# Reshaping a nanobody against the IclR-ED domain of TsaQ1/TsaQ2

A helical surface that mixes charged and hydrophobic side chains poses an awkward problem: a binder must cover the nonpolar patches without stripping water from charges it cannot pair. The site studied here, on the IclR-ED domain of the transcriptional regulator TsaQ1/TsaQ2 from Comamonas testosteroni, was such a surface, with arginines and glutamates set among valines, isoleucines and a tryptophan.

Target sequence: LQRIARPHMEALSQRFGLTVTMGTRDRLSVVLLEVCRPPSLAQLVVNFDAGTHMPLSQTALGLASLVNSPVKDREQVIEGLRKQLGDQWVEARNRIERAHQEHERYGYIVSQRSLGRDVSGVAVGMVPMGSNTPYVFHMAGPSNQMPLSLMRSDMGPALKQMVQDIQAEMRA

Starting nanobody: QLQLVESGGGLVQAGGSMRLSCAASRNIDDYSMGWHRQAPGKQRELVAKIGFDYIEYADSVKGRFTISRDNTKNTVYLQMNSLKVEDTAVYYCAAFDVVTLKYYWGQGTQVTVSS

Co-folded model of the target and the binder:
Amino acid sequence: LQRIARPHMEALSQRFGLTVTMGTRDRLSVVLLEVCRPPSLAQLVVNFDAGTHMPLSQTALGLASLVNSPVKDREQVIEGLRKQLGDQWVEARNRIERAHQEHERYGYIVSQRSLGRDVSGVAVGMVPMGSNTPYVFHMAGPSNQMPLSLMRSDMGPALKQMVQDIQAEMRA
Amino acid sequence: QLQLVESGGGLVQAGGSMRLSCAASRNIDDYSMGWHRQAPGKQRELVAKIGFDYIEYADSVKGRFTISRDNTKNTVYLQMNSLKVEDTAVYYCAAFDVVTLKYYWGQGTQVTVSS
């Protein structure tokens, strides 16, 4: 997967001048497996590095992993999240419902000003043929470079298309 | 398998009030609950949604309708005030399950508002 995905991720990162990442779920977080940055200055307050664990219920990346997970896996994750989050579980549940609706409507999930910072992103999940393990792809950057209108018109559709292309190439 | 049964519909004059109830077959603590409606020849539309600490209303019913829940009775309510003829529809109770990502629907209850 990573060998096929990397050239696509690099191209998309260059096209938009934004960080493009790939990850998979590890317990109650998403671990980043590939990170492609544009050659320009690092402008994000939050650095996305390979091996970084991202929150499952607070980012488009984490929500995309959850909504694309098999029911059995999602049941276990939700039980863990309820225990971990306590009083904050209700907000996470609401985020999951909204993420599902976006996934059904658009095929991608957006987040604005996530992680308590000025970082926005768009995410798409992919379940490889013959696997139950979802991978997630994410484009992220400073919120002033990722207004909702551009995420809807350009960035989300481009990320979705990239994932479709990767998935098709994996079948070949 | 979650089952939802609506009750409380019927005929009411414009300007009147009506309260709908939705009884669930099991505990609803972990469900996002809502009311939708469908007028003849129209698409089903959201009327109101209630989570644990989150309430949303369609613009057309804000200030007139109130959604509430009683988790000890596994019941969701829709209090409808200042009813208009355009509120005439079949009203459906809905529940969203974050584990299965499925919506469960009741069979609906007819509300008819006469002028």

All structures and outcomes came from computation, not from experiment. Each variant was made from, and compared with, the best design so far, called the incumbent. Numbering runs sequentially along each chain, and residues belong to the nanobody unless marked as the target's. CDR1, CDR2 and CDR3 are its binding loops.

1. Gly51Asn, in CDR2, was predicted to bind better than the starting design. Glycine had only grazed target Arg93, whereas asparagine hydrogen-bonded to that residue and to the backbone of target Val90. Its short amide probably suited these nearby polar groups, and the variant became the incumbent.

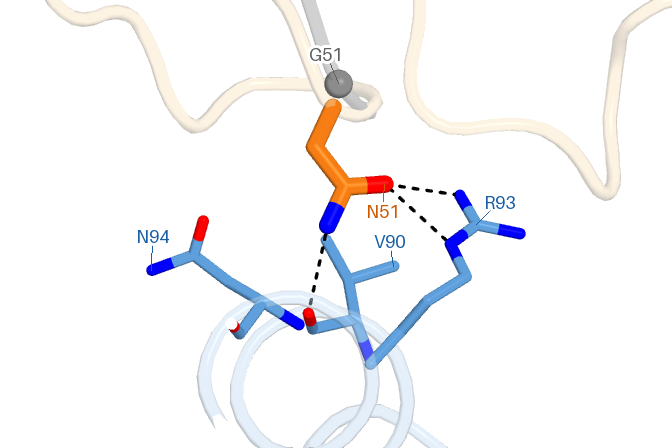
Gly51Asn beside target Val90, Arg93 and Asn94, with the old residue gray, the new one orange and the target's residues blue. Throughout, dashed lines are the polar contacts of just the one model drawn; the description keeps to bonds found in a majority of the models.

2. Val98Leu/Thr100Pro, in CDR3, was predicted to bind worse and was dropped. Leucine met the same partners as valine, target Ile78, Trp89, Arg93 and Ile96, while position 100 stayed peripheral. However, Val99 lost its packing against target Ile78, and Asn51 its bond to target Val90. The longer leucine may have displaced its neighbours, although proline could also have altered the loop.

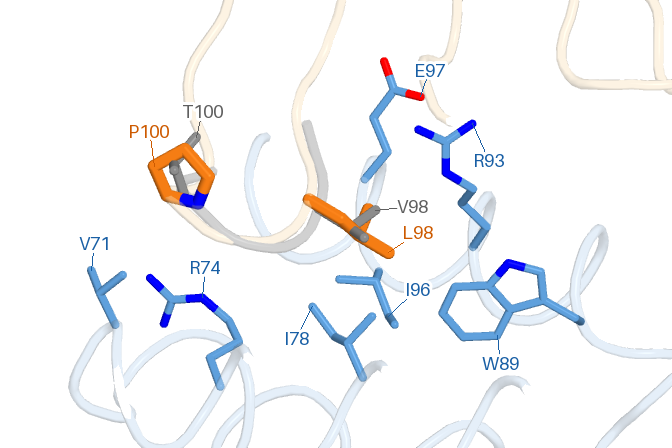
Val98Leu/Thr100Pro with target Arg74, Ile78, Trp89, Arg93 and Ile96.

3. With Ile28Asp/Ser32Ile/Phe52Gly, the nanobody was predicted to bind better, and all three changes were kept. In CDR1, position 32 traded a hydrogen bond to target Glu97 for packing against target Arg93 and Glu97. Charged side chains have hydrocarbon stems, which isoleucine plausibly covered. Position 52 in CDR2 gave up its packing against target Val90, and position 28 had no stable contact in either form. No single change could be credited.

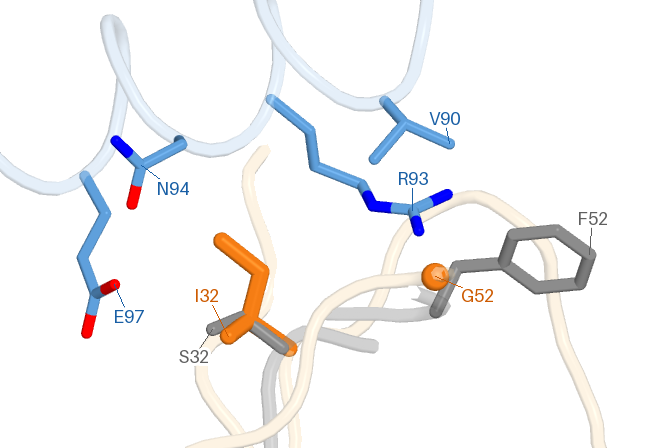
Ser32Ile/Phe52Gly near target Val90, Arg93, Asn94 and Glu97.

4. Asp29Gln/Glu56Asp/Tyr103Arg left predicted binding about the same, so the incumbent stayed. Gln29 in CDR1 preserved the packing against target Arg82 and the backbone hydrogen bonds to target Trp89 and Arg93. Position 56 in CDR2 remained without a steady partner. In CDR3, Arg103 formed a salt bridge with target Glu97, perhaps offsetting the loss of tyrosine's packing there and its hydrogen bonds to target Glu97 and Gln101.

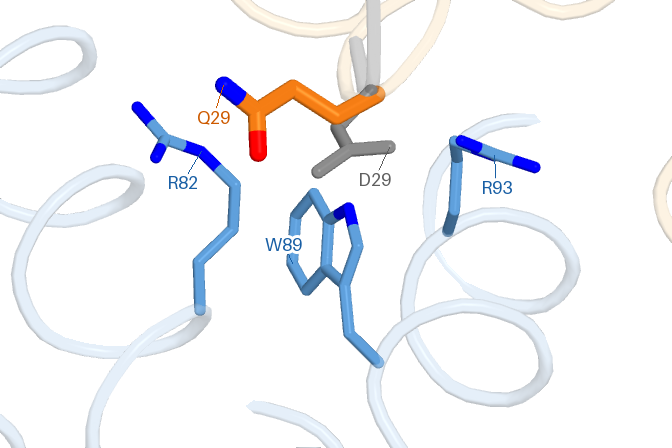
Asp29Gln with target Arg82, Trp89 and Arg93.

5. Asp29Leu/Thr100Pro was predicted to bind better and became the incumbent. Leu29 gave up the aspartate's contacts, and Pro100, like threonine, only brushed target Val71 and Arg74. The gains appeared at Asp30, which acquired a hydrogen bond to target Trp89 and a salt bridge with target Arg93. The benefit therefore seemed indirect, arising from a repositioned CDR1, a stiffer CDR3, or both.

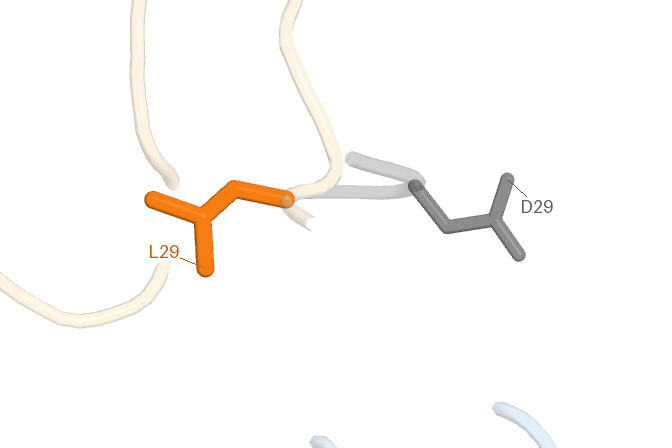
Asp29Leu, with the old binder laid onto the new pose and no target residue near enough to draw.

6. The Asp30Glu/Val99Tyr/Leu101Phe variant was predicted to bind far worse. Glu30 kept the salt bridge with target Arg93 but lost the one with target Arg82. In CDR3, Tyr99 reached target Glu79 and Arg82 but lost the backbone hydrogen bond to target Arg74. Phe101 added target Ile78 and Ile96 to leucine's partners. Despite the new contacts, three larger side chains may have disturbed a close fit.

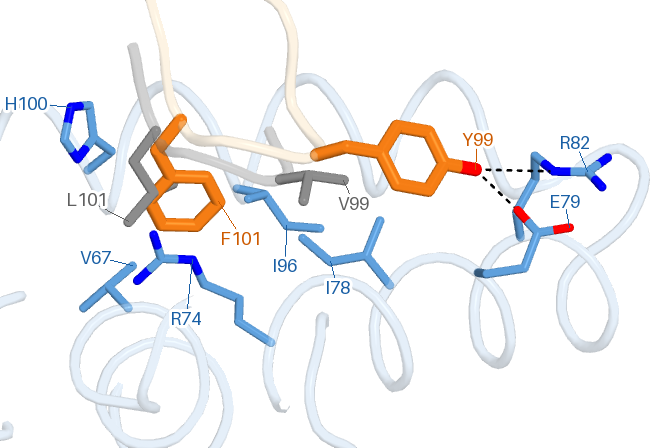
Val99Tyr/Leu101Phe among target Val67, Arg74, Ile78, Glu79, Arg82, Ile96 and His100.

7. Phe96Thr/Pro100Tyr/Leu101Asp was also predicted to bind far worse. In the incumbent's CDR3, Phe96 had rested against target Glu97 and His100, and Leu101 against target Val67, Arg74 and His100. The variant could not be placed reliably, so its contacts were unknown. Removing an aromatic ring and putting a charge in a hydrophobic position were plausible costs.

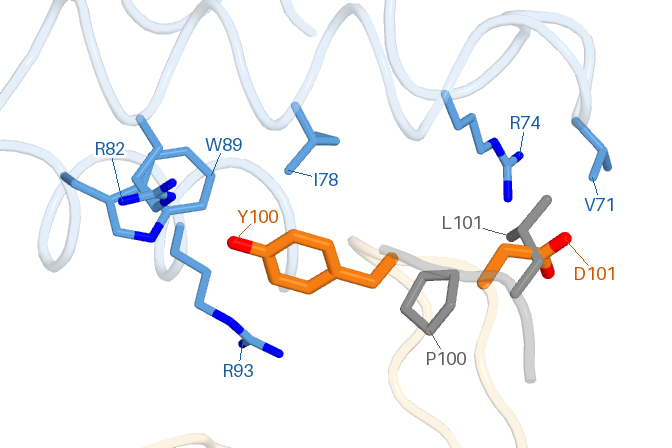
Pro100Tyr/Leu101Asp near target Val71, Arg74, Ile78 and Trp89, with the old binder laid onto the new pose.

8. Tyr31Leu/Asn51Gly/Tyr103Thr gave a nanobody predicted to bind worse. Position 31 in CDR1 remained marginal, and Gly51 bonded to target Arg93 through its backbone but lost the link to target Val90. Thr103 kept none of tyrosine's contacts with target Glu97 and Gln101, probably because it was too short. That loss was a likely contributor, though it was not tested alone.

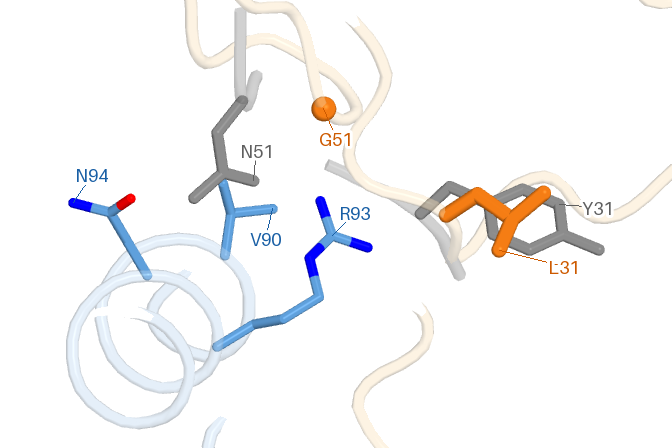
Tyr31Leu/Asn51Gly beside target Val90, Arg93 and Asn94.

9. For Asn51Gly/Val99Ile, predicted binding was essentially unchanged, and the incumbent was retained. Ile99 reproduced valine's packing against target Glu75 and Ile78 and its backbone hydrogen bond to target Arg74. Gly51 lost both of asparagine's hydrogen bonds, while Asp30 and Val98 gained backbone bonds to the target. Either Asn51 mattered less by this stage, or other gains masked its removal.

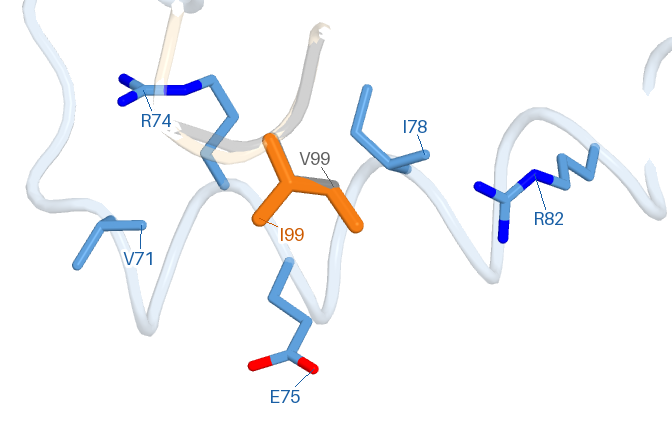
Val99Ile with target Val71, Arg74, Glu75, Ile78 and Arg82.

10. Val98Phe/Pro100Asn was predicted to bind worse. Phenylalanine still lay against target Arg93 and Ile96 but lost valine's contacts with target Ile78 and Trp89, and Asn100 stayed at the margin. As with leucine at 98, neighbouring Val99 stopped packing against target Ile78. Although neither variant isolated position 98, together they suggested limited room there.

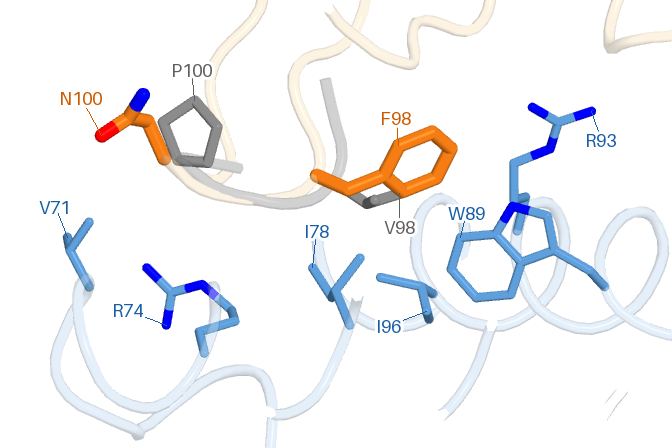
Val98Phe/Pro100Asn near target Arg74, Ile78, Trp89, Arg93 and Ile96.

11. After Tyr31Gln/Leu101Thr, the design was predicted to bind far worse. Position 31 lost only a glancing contact. Thr101 kept its contacts with target His100 and hydrogen-bonded to target Arg74, but leucine's packing against target Val67 and Arg74 disappeared, as did the backbone bond from Val99. The new polar contact apparently could not replace leucine's hydrophobic reach.

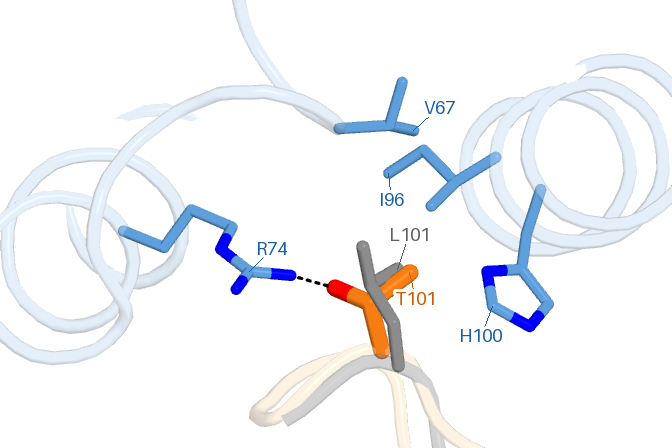
Leu101Thr with target Val67, Arg74, Ile96 and His100.

12. Ile32Ser/Pro100Thr, which restored two starting residues, was predicted to bind far worse. Serine recovered its hydrogen bond to target Glu97 at the expense of packing against target Arg93 and Glu97. Contacts at position 100 were unchanged, which pointed toward position 32, although an effect of proline on loop shape could not be excluded.

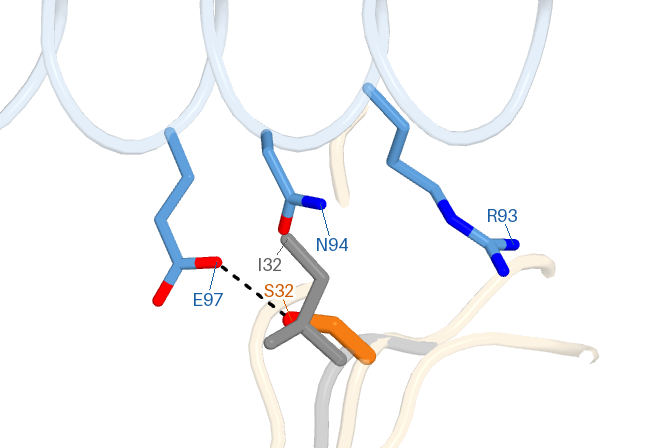
Ile32Ser beside target Arg93, Asn94 and Glu97.

13. With Ile32Lys as its only change, the nanobody was predicted to bind far worse. Lysine formed a salt bridge with target Glu97 but did not pack against target Arg93. Meanwhile, Lys49 in CDR2 lost its own bridge to that glutamate, and Asn51 its bond to target Val90. The new charge seemed merely to displace an existing partner, and it may have been repelled by the nearby arginine.

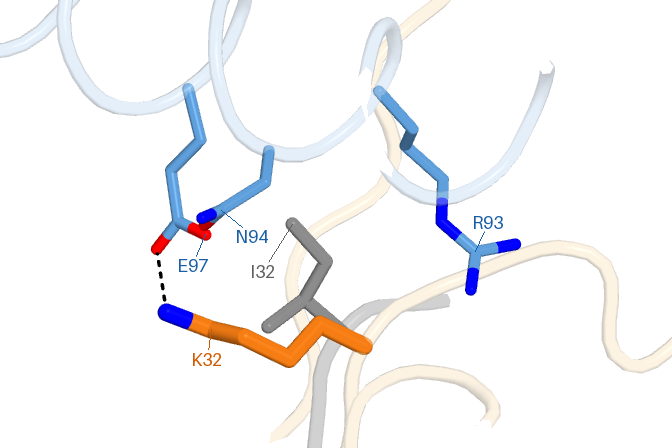
Ile32Lys beside target Arg93, Asn94 and Glu97.

14. Ile32Leu/Asn51Tyr/Gly52Leu was predicted to bind worse. Tyr51 hydrogen-bonded to target Trp89 and, like Leu52, leaned on target Val90. However, Leu32 only skimmed the surface that isoleucine had covered, and Asp30 lost its salt bridge with target Arg93. Either leucine's different branching or the added bulk in CDR2 could have unseated CDR1.

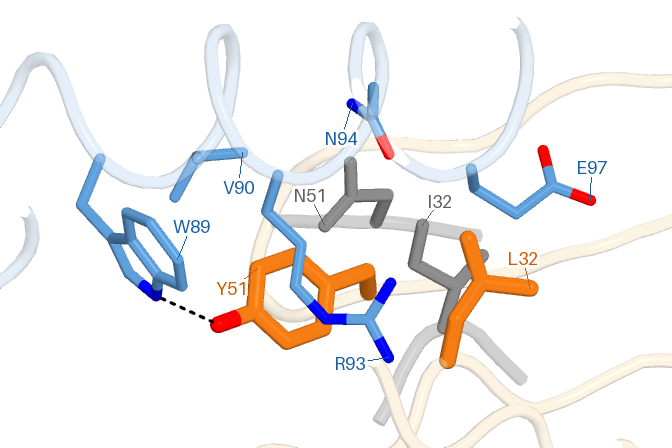
Ile32Leu/Asn51Tyr among target Trp89, Val90, Arg93, Asn94 and Glu97.

15. Val99Trp produced a variant predicted to bind far worse. Tryptophan kept valine's contacts with target Arg74, Glu75 and Ile78, but neighbouring Val98 no longer packed against target Trp89. The large ring may have shifted the loop, though the contacts did not fully explain so large an effect.

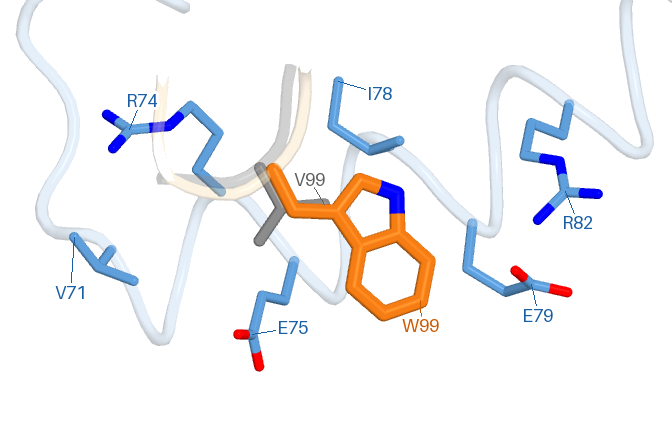
Val99Trp with target Arg74, Glu75, Ile78, Glu79 and Arg82.

The best design was variant 5, which carried Ile28Asp/Asp29Leu/Ser32Ile/Gly51Asn/Phe52Gly/Thr100Pro. It was predicted to bind far better than the starting nanobody, and its interface was modelled with confidence.

Final sequence: QLQLVESGGGLVQAGGSMRLSCAASRNDLDYIMGWHRQAPGKQRELVAKINGDYIEYADSVKGRFTISRDNTKNTVYLQMNSLKVEDTAVYYCAAFDVVPLKYYWGQGTQVTVSS

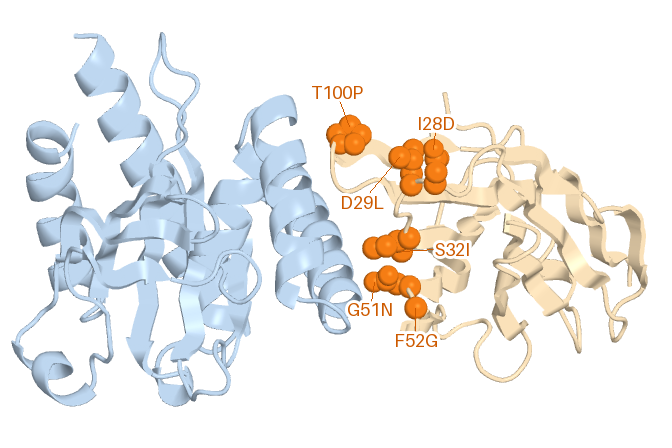
The final complex, with the target pale blue, the nanobody pale orange and side chains that differ from the start as orange spheres.

Against this target, the predictions favored a hydrophobic CDR3 of closely matched size. Val98 and Val99 sat around target Ile78, Leu101 reached target Val67, Arg74 and His100, and Phe96 lay against target Glu97 and His100. In CDR1, they favored the branched, nonpolar Ile32 across target Arg93 and Glu97.

Polar contacts completed the modelled interface. The short acid Asp30 bridged target Arg82 and Arg93, Lys49 paired with target Glu97, Tyr54 hydrogen-bonded to target Glu91, and Tyr103 reached target Glu97 and Gln101. An amide at 51 helped early but appeared dispensable alongside Ile99, while the separate contributions of Asp28, Leu29, Gly52 and Pro100 remained unresolved.

The clearest things to avoid, each tested alone, were lysine at 32 and tryptophan at 99. Combined changes also argued against serine at 32, larger residues at 98, and small polar or charged residues at 101. Overall, the predictions favored preserving snug packing over trading it for bulk or another polar bond.